# Nanobody replacements against a DUF2384 protein

A tryptophan in an N-terminal-region helix was the most distinctive residue of the surface examined on this target, a DUF2384 domain-containing protein from Alcaligenaceae. Every structure and outcome here was computed, and none was measured at the bench.

Target sequence: MTESQRVSSIKAGLQTIWADAIKNAFEVSSPNMLVLMNLSSSTLERRRKSAQPLDLVASERLDRIASVALMAEGVFEDQEAAARWMSSSNVALGGDAPVMLCETELGARQVRRVLNALEWGGVV

Starting nanobody: QVQLVETGGGLVQPGGSLRLSCTASGFISRLDVFTWYRQAPGKQRELVAVIAYNSDSTNYTDSVRGRFTISRDNTKNMVYLQMNSLKPEDTAVYYCNVDGNESWGQGTQVTVSS

Here is the predicted structure of the unmutated complex.
């Protein structure tokens, strides 16, 4: 997906099923998924029931997680290994799981730095 | 990029059933979301049904809920749309795609006519 297509998709709003895909891929608890999207459970369920897209904020947050995950898949060249890395506590990241650090853009930048270091053979 | 091939369309009477198939090739991520769309002449392409590649999560537009069922077989990289209780308003070219994929298949024509 090009950056232009990603911007268009985020502005149009991602479908709620994206939250399910991320939750399943990285074994994120339901409370933590709400934190990642900055949504209440009632708002998420209302949008799911009516097939309404998520708002801009939630959509951008999910896209950020997906983007970092795709980078990890490229680094590990193994989808399962990337998923395990994204969901596991990481000492180089202060003990947090990379997926949860993607709650903020600054956290996602830290995750990207570690991924870059791994690709070039460094330890971070 | 993912290449999609849609099959299974045809001419059917109101109340009839069809099963559409979508074969996907190329790189498919655990995060991918597959969507069936349809486009009637002179209308914009609209979402019909969605399924996550790696979960049981599905959703449908209201006009097809209860009549259509989306499913997948990840071992074959196939996505299906079982269409029951078909109505003339379901007449369209049906497409499948993965969110964010730029390439579209040729689609498969579904015509519901008495």

Numbering runs sequentially along each chain, not by an antibody scheme. Each candidate was made from, and compared with, the best nanobody so far, called the reference.

1. Ser57 to Pro altered CDR2 of the starting design, which had no reliable placement on the target. Predicted affinity was lower, and the proline was dropped. The candidate could not be placed either, so no contact explained the difference.

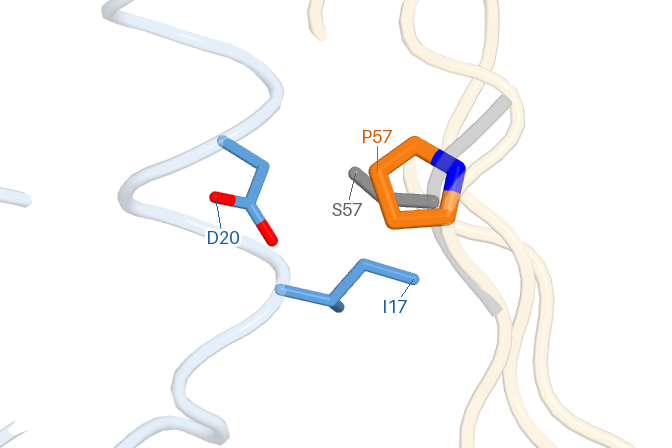
Ser57 to Pro with target Ile17 and Asp20, showing the old side chain in gray, the new in orange and the target in blue. Only one of the repeated predictions is pictured each time, with dashes for its possible hydrogen bonds; only those that persist from model to model count as bonds in the text.

2. Phe27 to Met changed a CDR1 residue whose contacts were likewise undefined. Predicted affinity rose, making this the reference. The nanobody now had a defined pose, although Met27 only grazed target Gln79, too little to explain the gain.

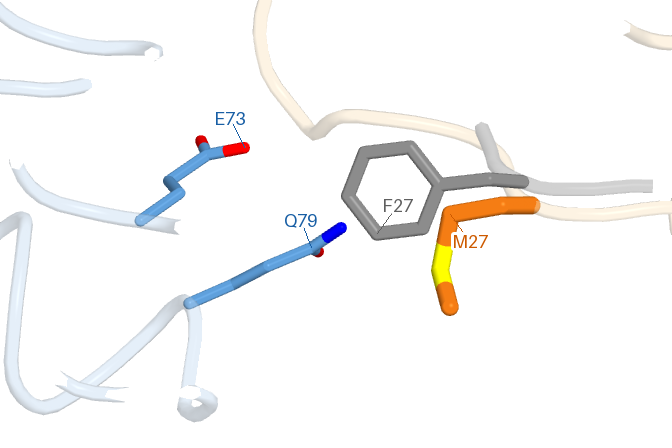
Phe27 to Met with target Glu73 and Gln79.

3. Arg30 to Ile in CDR1 came with Asn101 to Gln in CDR3. Arg30 had rested on target Ala25 and formed a salt bridge with Glu80, while Asn101 had no consistent partner. Predicted affinity was higher, and both were kept. Ile30 still met target Ala25, Gln101 stayed free, and binder Asp99 lost its hydrogen bond to target Trp18. A compact nonpolar residue may have suited position 30, but neither replacement was tested alone.

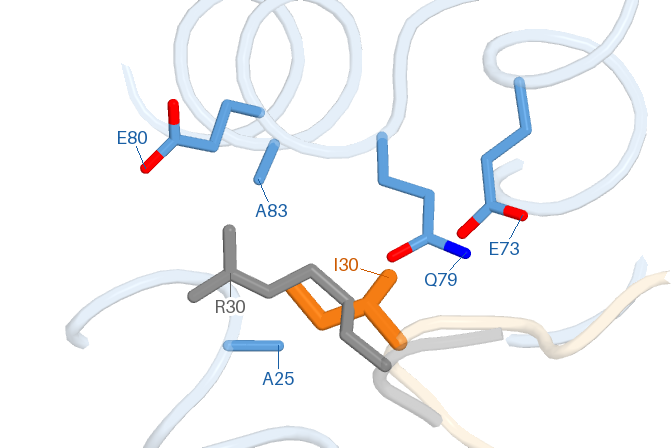
Arg30 to Ile with target Ala25, Glu73, Gln79 and Glu80.

4. Ile30 to Arg was paired with Ser55 to Thr in CDR2, replacing residues that lay against target Ala25 and Asn24, respectively. Predicted affinity fell sharply, and the reference stood. No dependable pose remained. The returning charge or threonine's extra methyl could have been responsible.

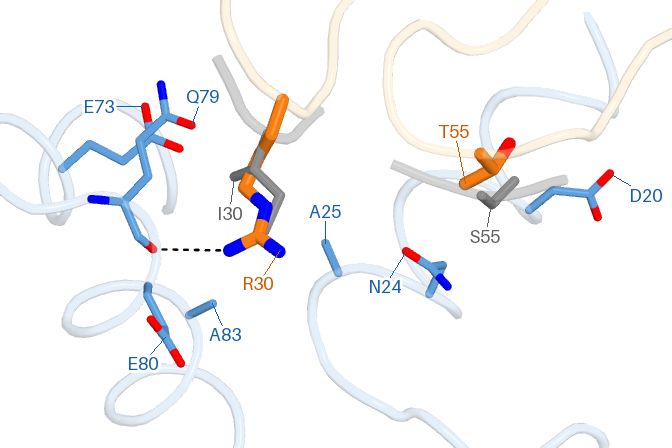
Ile30 to Arg and Ser55 to Thr with target Asn24, Ala25 and Glu80.

5. Val33 to Ile enlarged a CDR1 side chain that sat on target Ile17 and Trp18. With higher predicted affinity, this became the reference. Ile33 kept both partners, and binder Leu31 gained target Ala21, while binder Leu47 and Ala52 lost their packing against target Gln15 and Ala21. The extra carbon probably filled this hydrophobic patch better.

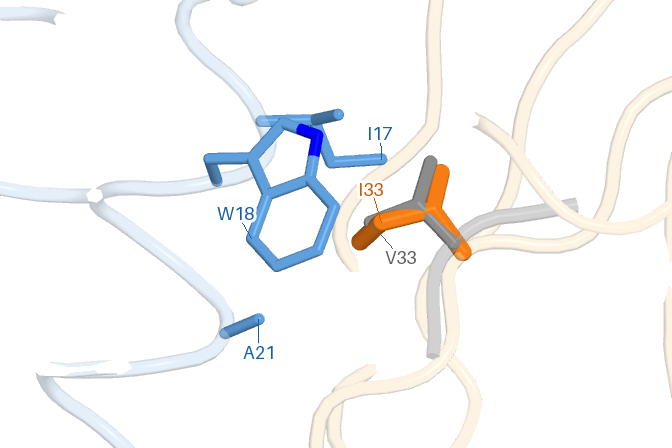
Val33 to Ile with target Ile17, Trp18 and Ala21.

6. Ile30 to Lys replaced a residue that now contacted target Ala25 and Gln79 and hydrogen-bonded through its backbone to Glu73. Predicted affinity dropped, so Ile30 stayed. Lysine made a salt bridge to target Glu80 and a backbone hydrogen bond to Gln79, but gave up the packing, and binder Leu31 lost target Ala21. The charge pair apparently did not repay the lost nonpolar contact.

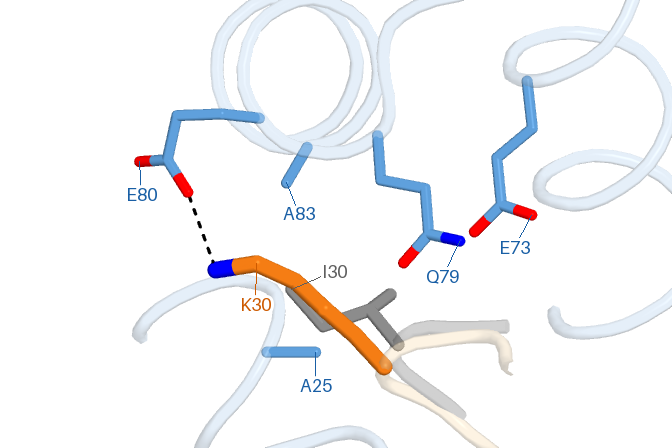
Ile30 to Lys with target Ala25, Glu73, Gln79 and Glu80.

7. Leu31 to Ile moved the branch point of a CDR1 side chain nestled among target Ala21, Ile22, Phe26 and Ala66. Predicted affinity was much lower, and the candidate was set aside. Ile31 kept target Phe26 and Ala66 but traded the other two for Leu70, and binder Glu102 lost its hydrogen bond to target Gln5. In this background, the new shape seemed to fit less well.

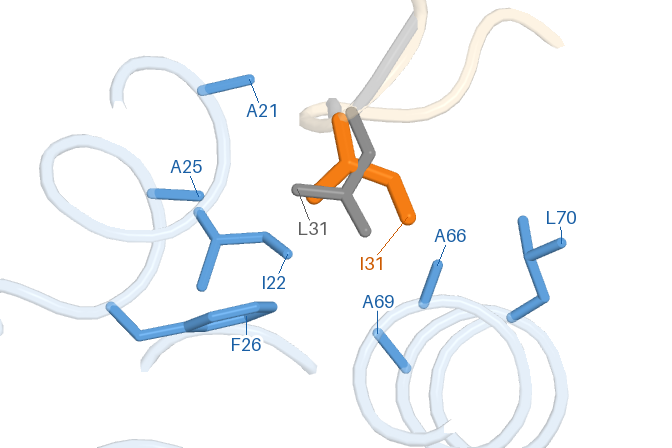
Leu31 to Ile with target Ala21, Ile22, Phe26, Ala66 and Leu70.

8. Ser55 to Ala and Ser57 to Glu came together. Ser55 had touched target Asn24, while Ser57 lay on target Ile17 and Asp20 and hydrogen-bonded to the latter. The pair lowered predicted affinity and was not kept. The packing survived, but Glu57 put a negative charge beside target Asp20 in place of the hydrogen bond, making repulsion a plausible cause.

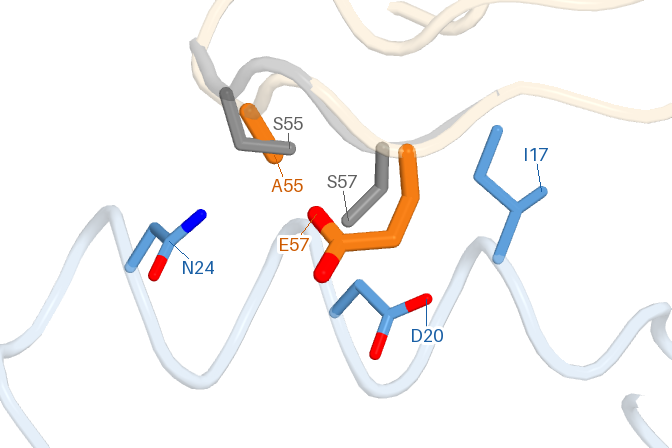
Ser55 to Ala and Ser57 to Glu with target Ile17, Asp20 and Asn24.

9. Ile51 to Asp and Tyr53 to Thr changed CDR2 residues that only brushed target Ile17 and Gln79, respectively. A large fall in predicted affinity ruled the pair out. The nanobody could no longer be placed with confidence. Such light contacts hardly explained this, so the loop's own structure may have suffered.

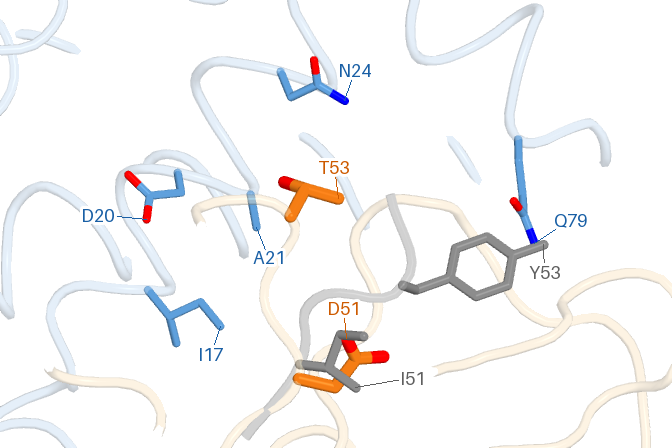
Ile51 to Asp and Tyr53 to Thr, overlaid on the reference pose, with target Ile17 and Gln79.

10. Ser57 to Val removed the hydroxyl from the residue lying on target Ile17 and hydrogen-bonded to Asp20. Predicted affinity was essentially unchanged, and the reference stayed. Valine contacted both residues without the hydrogen bond, suggesting that the bond was dispensable or that added packing offset its loss.

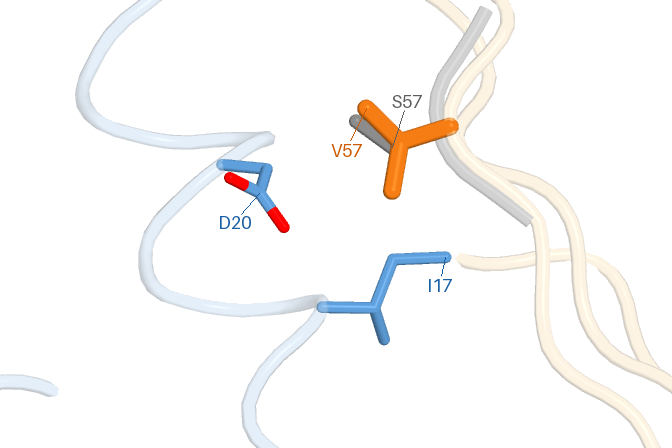
Ser57 to Val with target Ile17 and Asp20.

11. Asn54 to Pro changed a CDR2 residue whose backbone hydrogen-bonded to target Asn24. Predicted affinity dropped steeply, and Asn54 remained. Proline merely skimmed that partner. Binder Ile30 shifted from target Ala25 toward Phe26, Ala69 and Glu73, and binder Ser29 and Ser57 lost hydrogen bonds to target Glu73 and Asp20. Proline, rigid and lacking an amide hydrogen, probably disturbed how both loops sat.

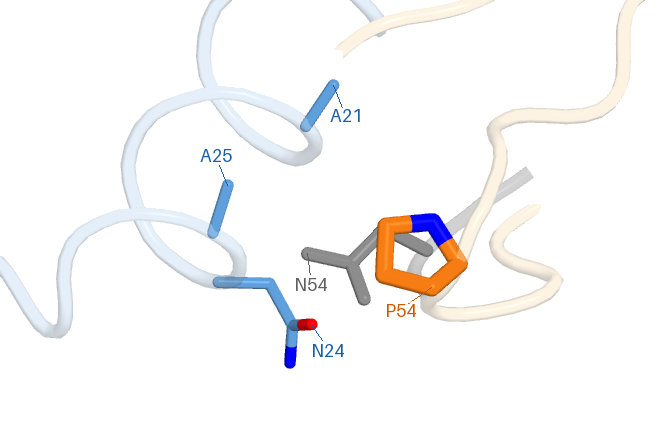
Asn54 to Pro with target Ala21, Asn24 and Ala25.

12. Leu31 to Asn put an amide where leucine had met target Ala21, Ile22, Phe26 and Ala66. The candidate had far lower predicted affinity and was discarded. It had no convincing pose, likely because this nonpolar pocket offered little to satisfy a buried polar group.

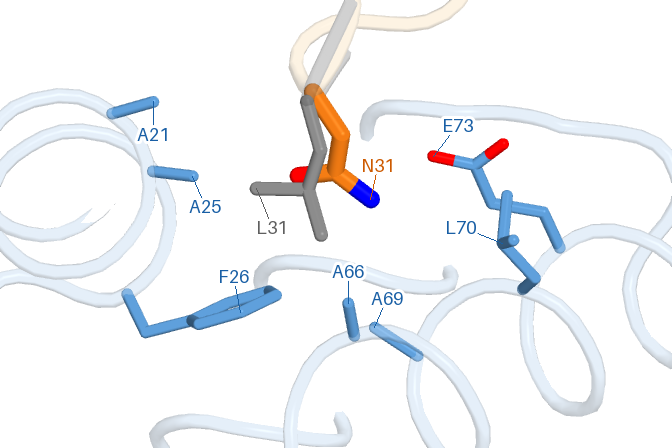
Leu31 to Asn, overlaid on the reference pose, with target Ala21, Phe26 and Ala66.

13. Ser55 to Lys lengthened the side chain resting against target Asn24. Predicted affinity was much lower, so serine stayed. Lys55 found no stable partner, and binder Ser57 switched its hydrogen bond from target Asp20 to Asn24. Binder Leu31 also lost target Ala21, and binder Glu102 its bond to target Gln5. The position seemed to have little room for bulk.

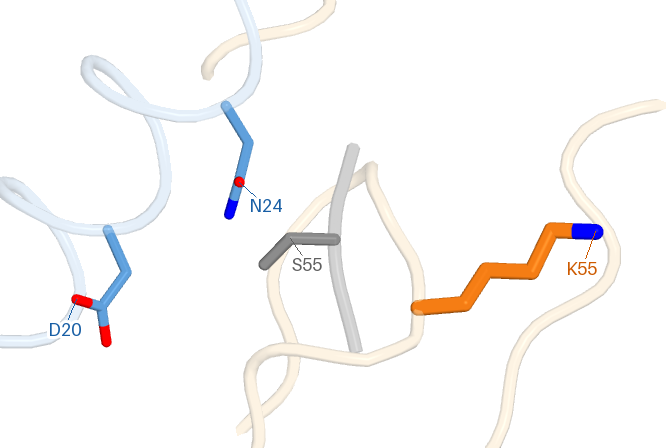
Ser55 to Lys with target Asp20 and Asn24.

14. Ile33 to Arg was combined with Gly100 to Tyr in CDR3. Ile33 had covered target Ile17 and Trp18, while Gly100 just reached target Met1 and Ser9. Predicted affinity fell a long way, and neither was kept. No reliable pose emerged. Either a charge on the hydrophobic patch or a ring in place of glycine could have caused this.

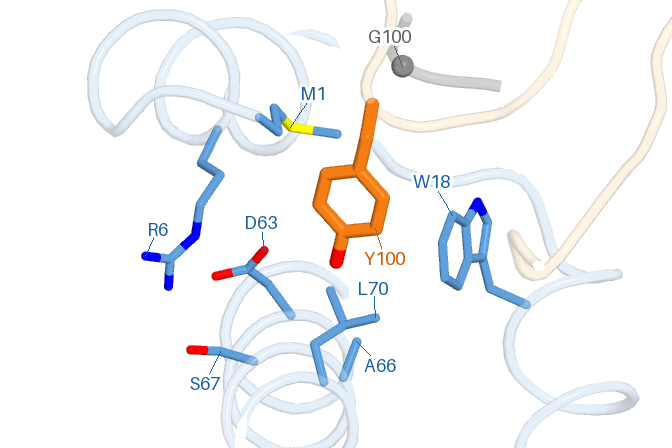
Gly100 to Tyr, overlaid on the reference pose, with target Met1, Arg6 and Trp18.

15. Leu31 to Ile was combined with Asp99 to Asn in CDR3. Leu31 had occupied the pocket of target Ala21, Ile22, Phe26 and Ala66, and Asp99 had both touched and hydrogen-bonded to target Trp18. Predicted affinity was higher, giving a new reference. Ile31 met target Phe26 and Ala66, Asn99 lay on target Trp18 without the bond, and binder Leu47 regained target Gln15. Only Asn99 distinguished this from candidate 7, so it made the difference alongside Ile31, perhaps because a neutral amide was easier to bury beside tryptophan.

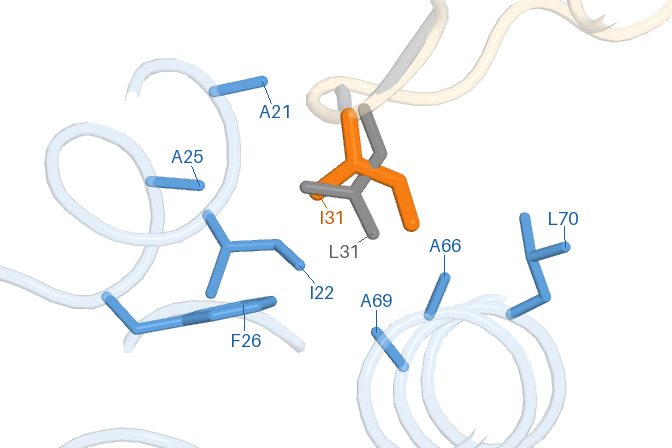
Leu31 to Ile with target Ala21, Ile22, Phe26 and Ala66.

16. Asn54 to His and Asn59 to Ile both altered CDR2. Asn54 had lightly touched target Asn24 and Ala25, and Asn59 had hydrogen-bonded to the backbone of target Arg48. Much lower predicted affinity left the reference in place. His54 grazed target Asn24, while Ile59 exchanged the bond for packing against target Ile17 and Ala51. Losing that polar anchor may have mattered, though histidine could not be excluded.

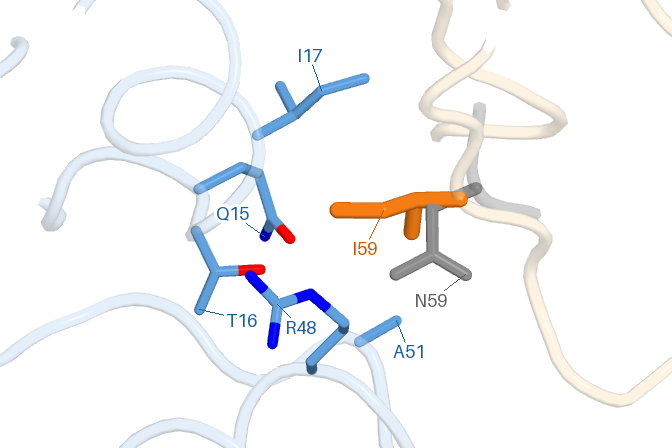
Asn59 to Ile with target Ile17, Arg48 and Ala51.

17. Met27 to Phe came with Ile28 to Asn in CDR1. Met27 had no lasting contact, and the Ile28 backbone had hydrogen-bonded to target Gln79. Predicted affinity increased, and both were carried forward. Contacts at these positions were unchanged, but binder Ile30 left target Ala25 and gained packing with Glu73 and Ala82, while binder Ile31 reached target Trp18. Binder Ser57 and Glu102 lost their hydrogen bonds to target Asp20 and Gln5. The benefit was probably indirect, through a resettling of CDR1.

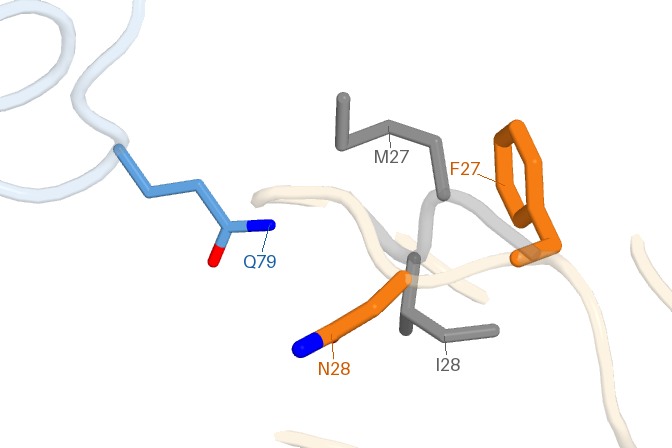
Met27 to Phe and Ile28 to Asn with target Gln79.

18. Ala52 to Ile and Asn54 to Asp changed CDR2 where Ala52 sat against target Ile17 and Ala21 and Asn54 brushed target Asn24. Predicted affinity was far lower, and the pair was rejected. The pose became uncertain. Isoleucine may have crowded the helix, or aspartate may have been repelled by target Asp20.

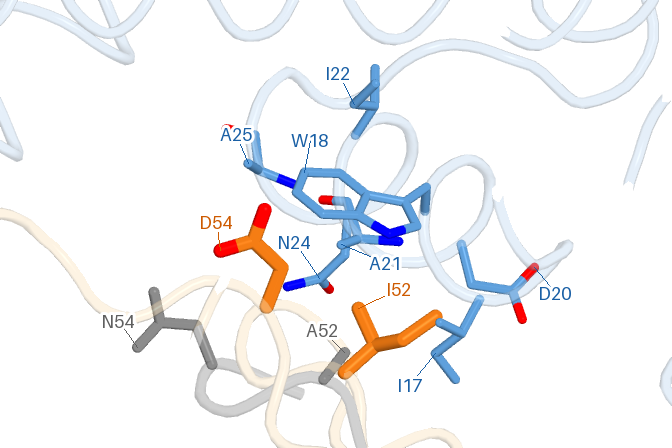
Ala52 to Ile and Asn54 to Asp, overlaid on the reference pose, with target Ile17, Asp20, Ala21 and Asn24.

Candidate 17 was the best design, with a confidently modelled interface and far higher predicted affinity than the start. It carried Ile28 to Asn, Arg30 to Ile, Leu31 to Ile, Val33 to Ile, Asp99 to Asn and Asn101 to Gln.

Final nanobody: QVQLVETGGGLVQPGGSLRLSCTASGFNSIIDIFTWYRQAPGKQRELVAVIAYNSDSTNYTDSVRGRFTISRDNTKNMVYLQMNSLKPEDTAVYYCNVNGQESWGQGTQVTVSS

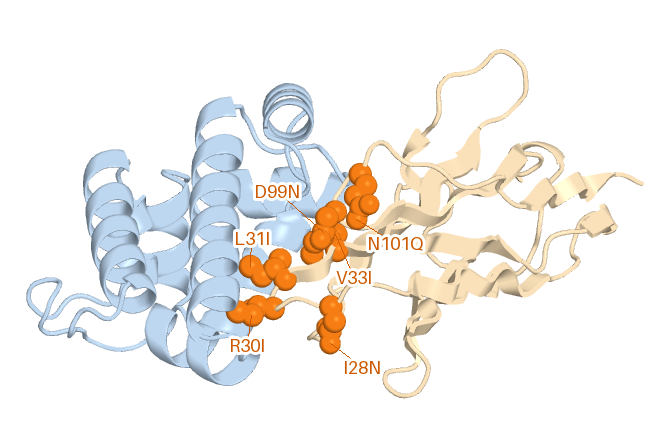
The final complex, with the target pale blue, the binder pale orange and side chains differing from the start as orange spheres.

The predictions favored aliphatic CDR1 side chains against the target's helices: binder position 30 on target Phe26, Glu73, Gln79, Ala82 and Ala83, position 31 among target Trp18, Ile22, Phe26 and Ala66, and position 33 over target Ile17 and Trp18. Isoleucine at 31 was favored only together with neutral Asn99 beside the tryptophan. In CDR2, they favored keeping small residues at 52 and 55, serine or valine at 57, and asparagine at 54 and 59, the latter bonded to the target backbone. They argued against a charge at 30, a polar residue at 31, proline at 54 or 57 and lysine at 55. Less certainly, because the replacements came in pairs, they also disfavored a charge at 33, bulk at 52 or 100, and acidic side chains near target Asp20.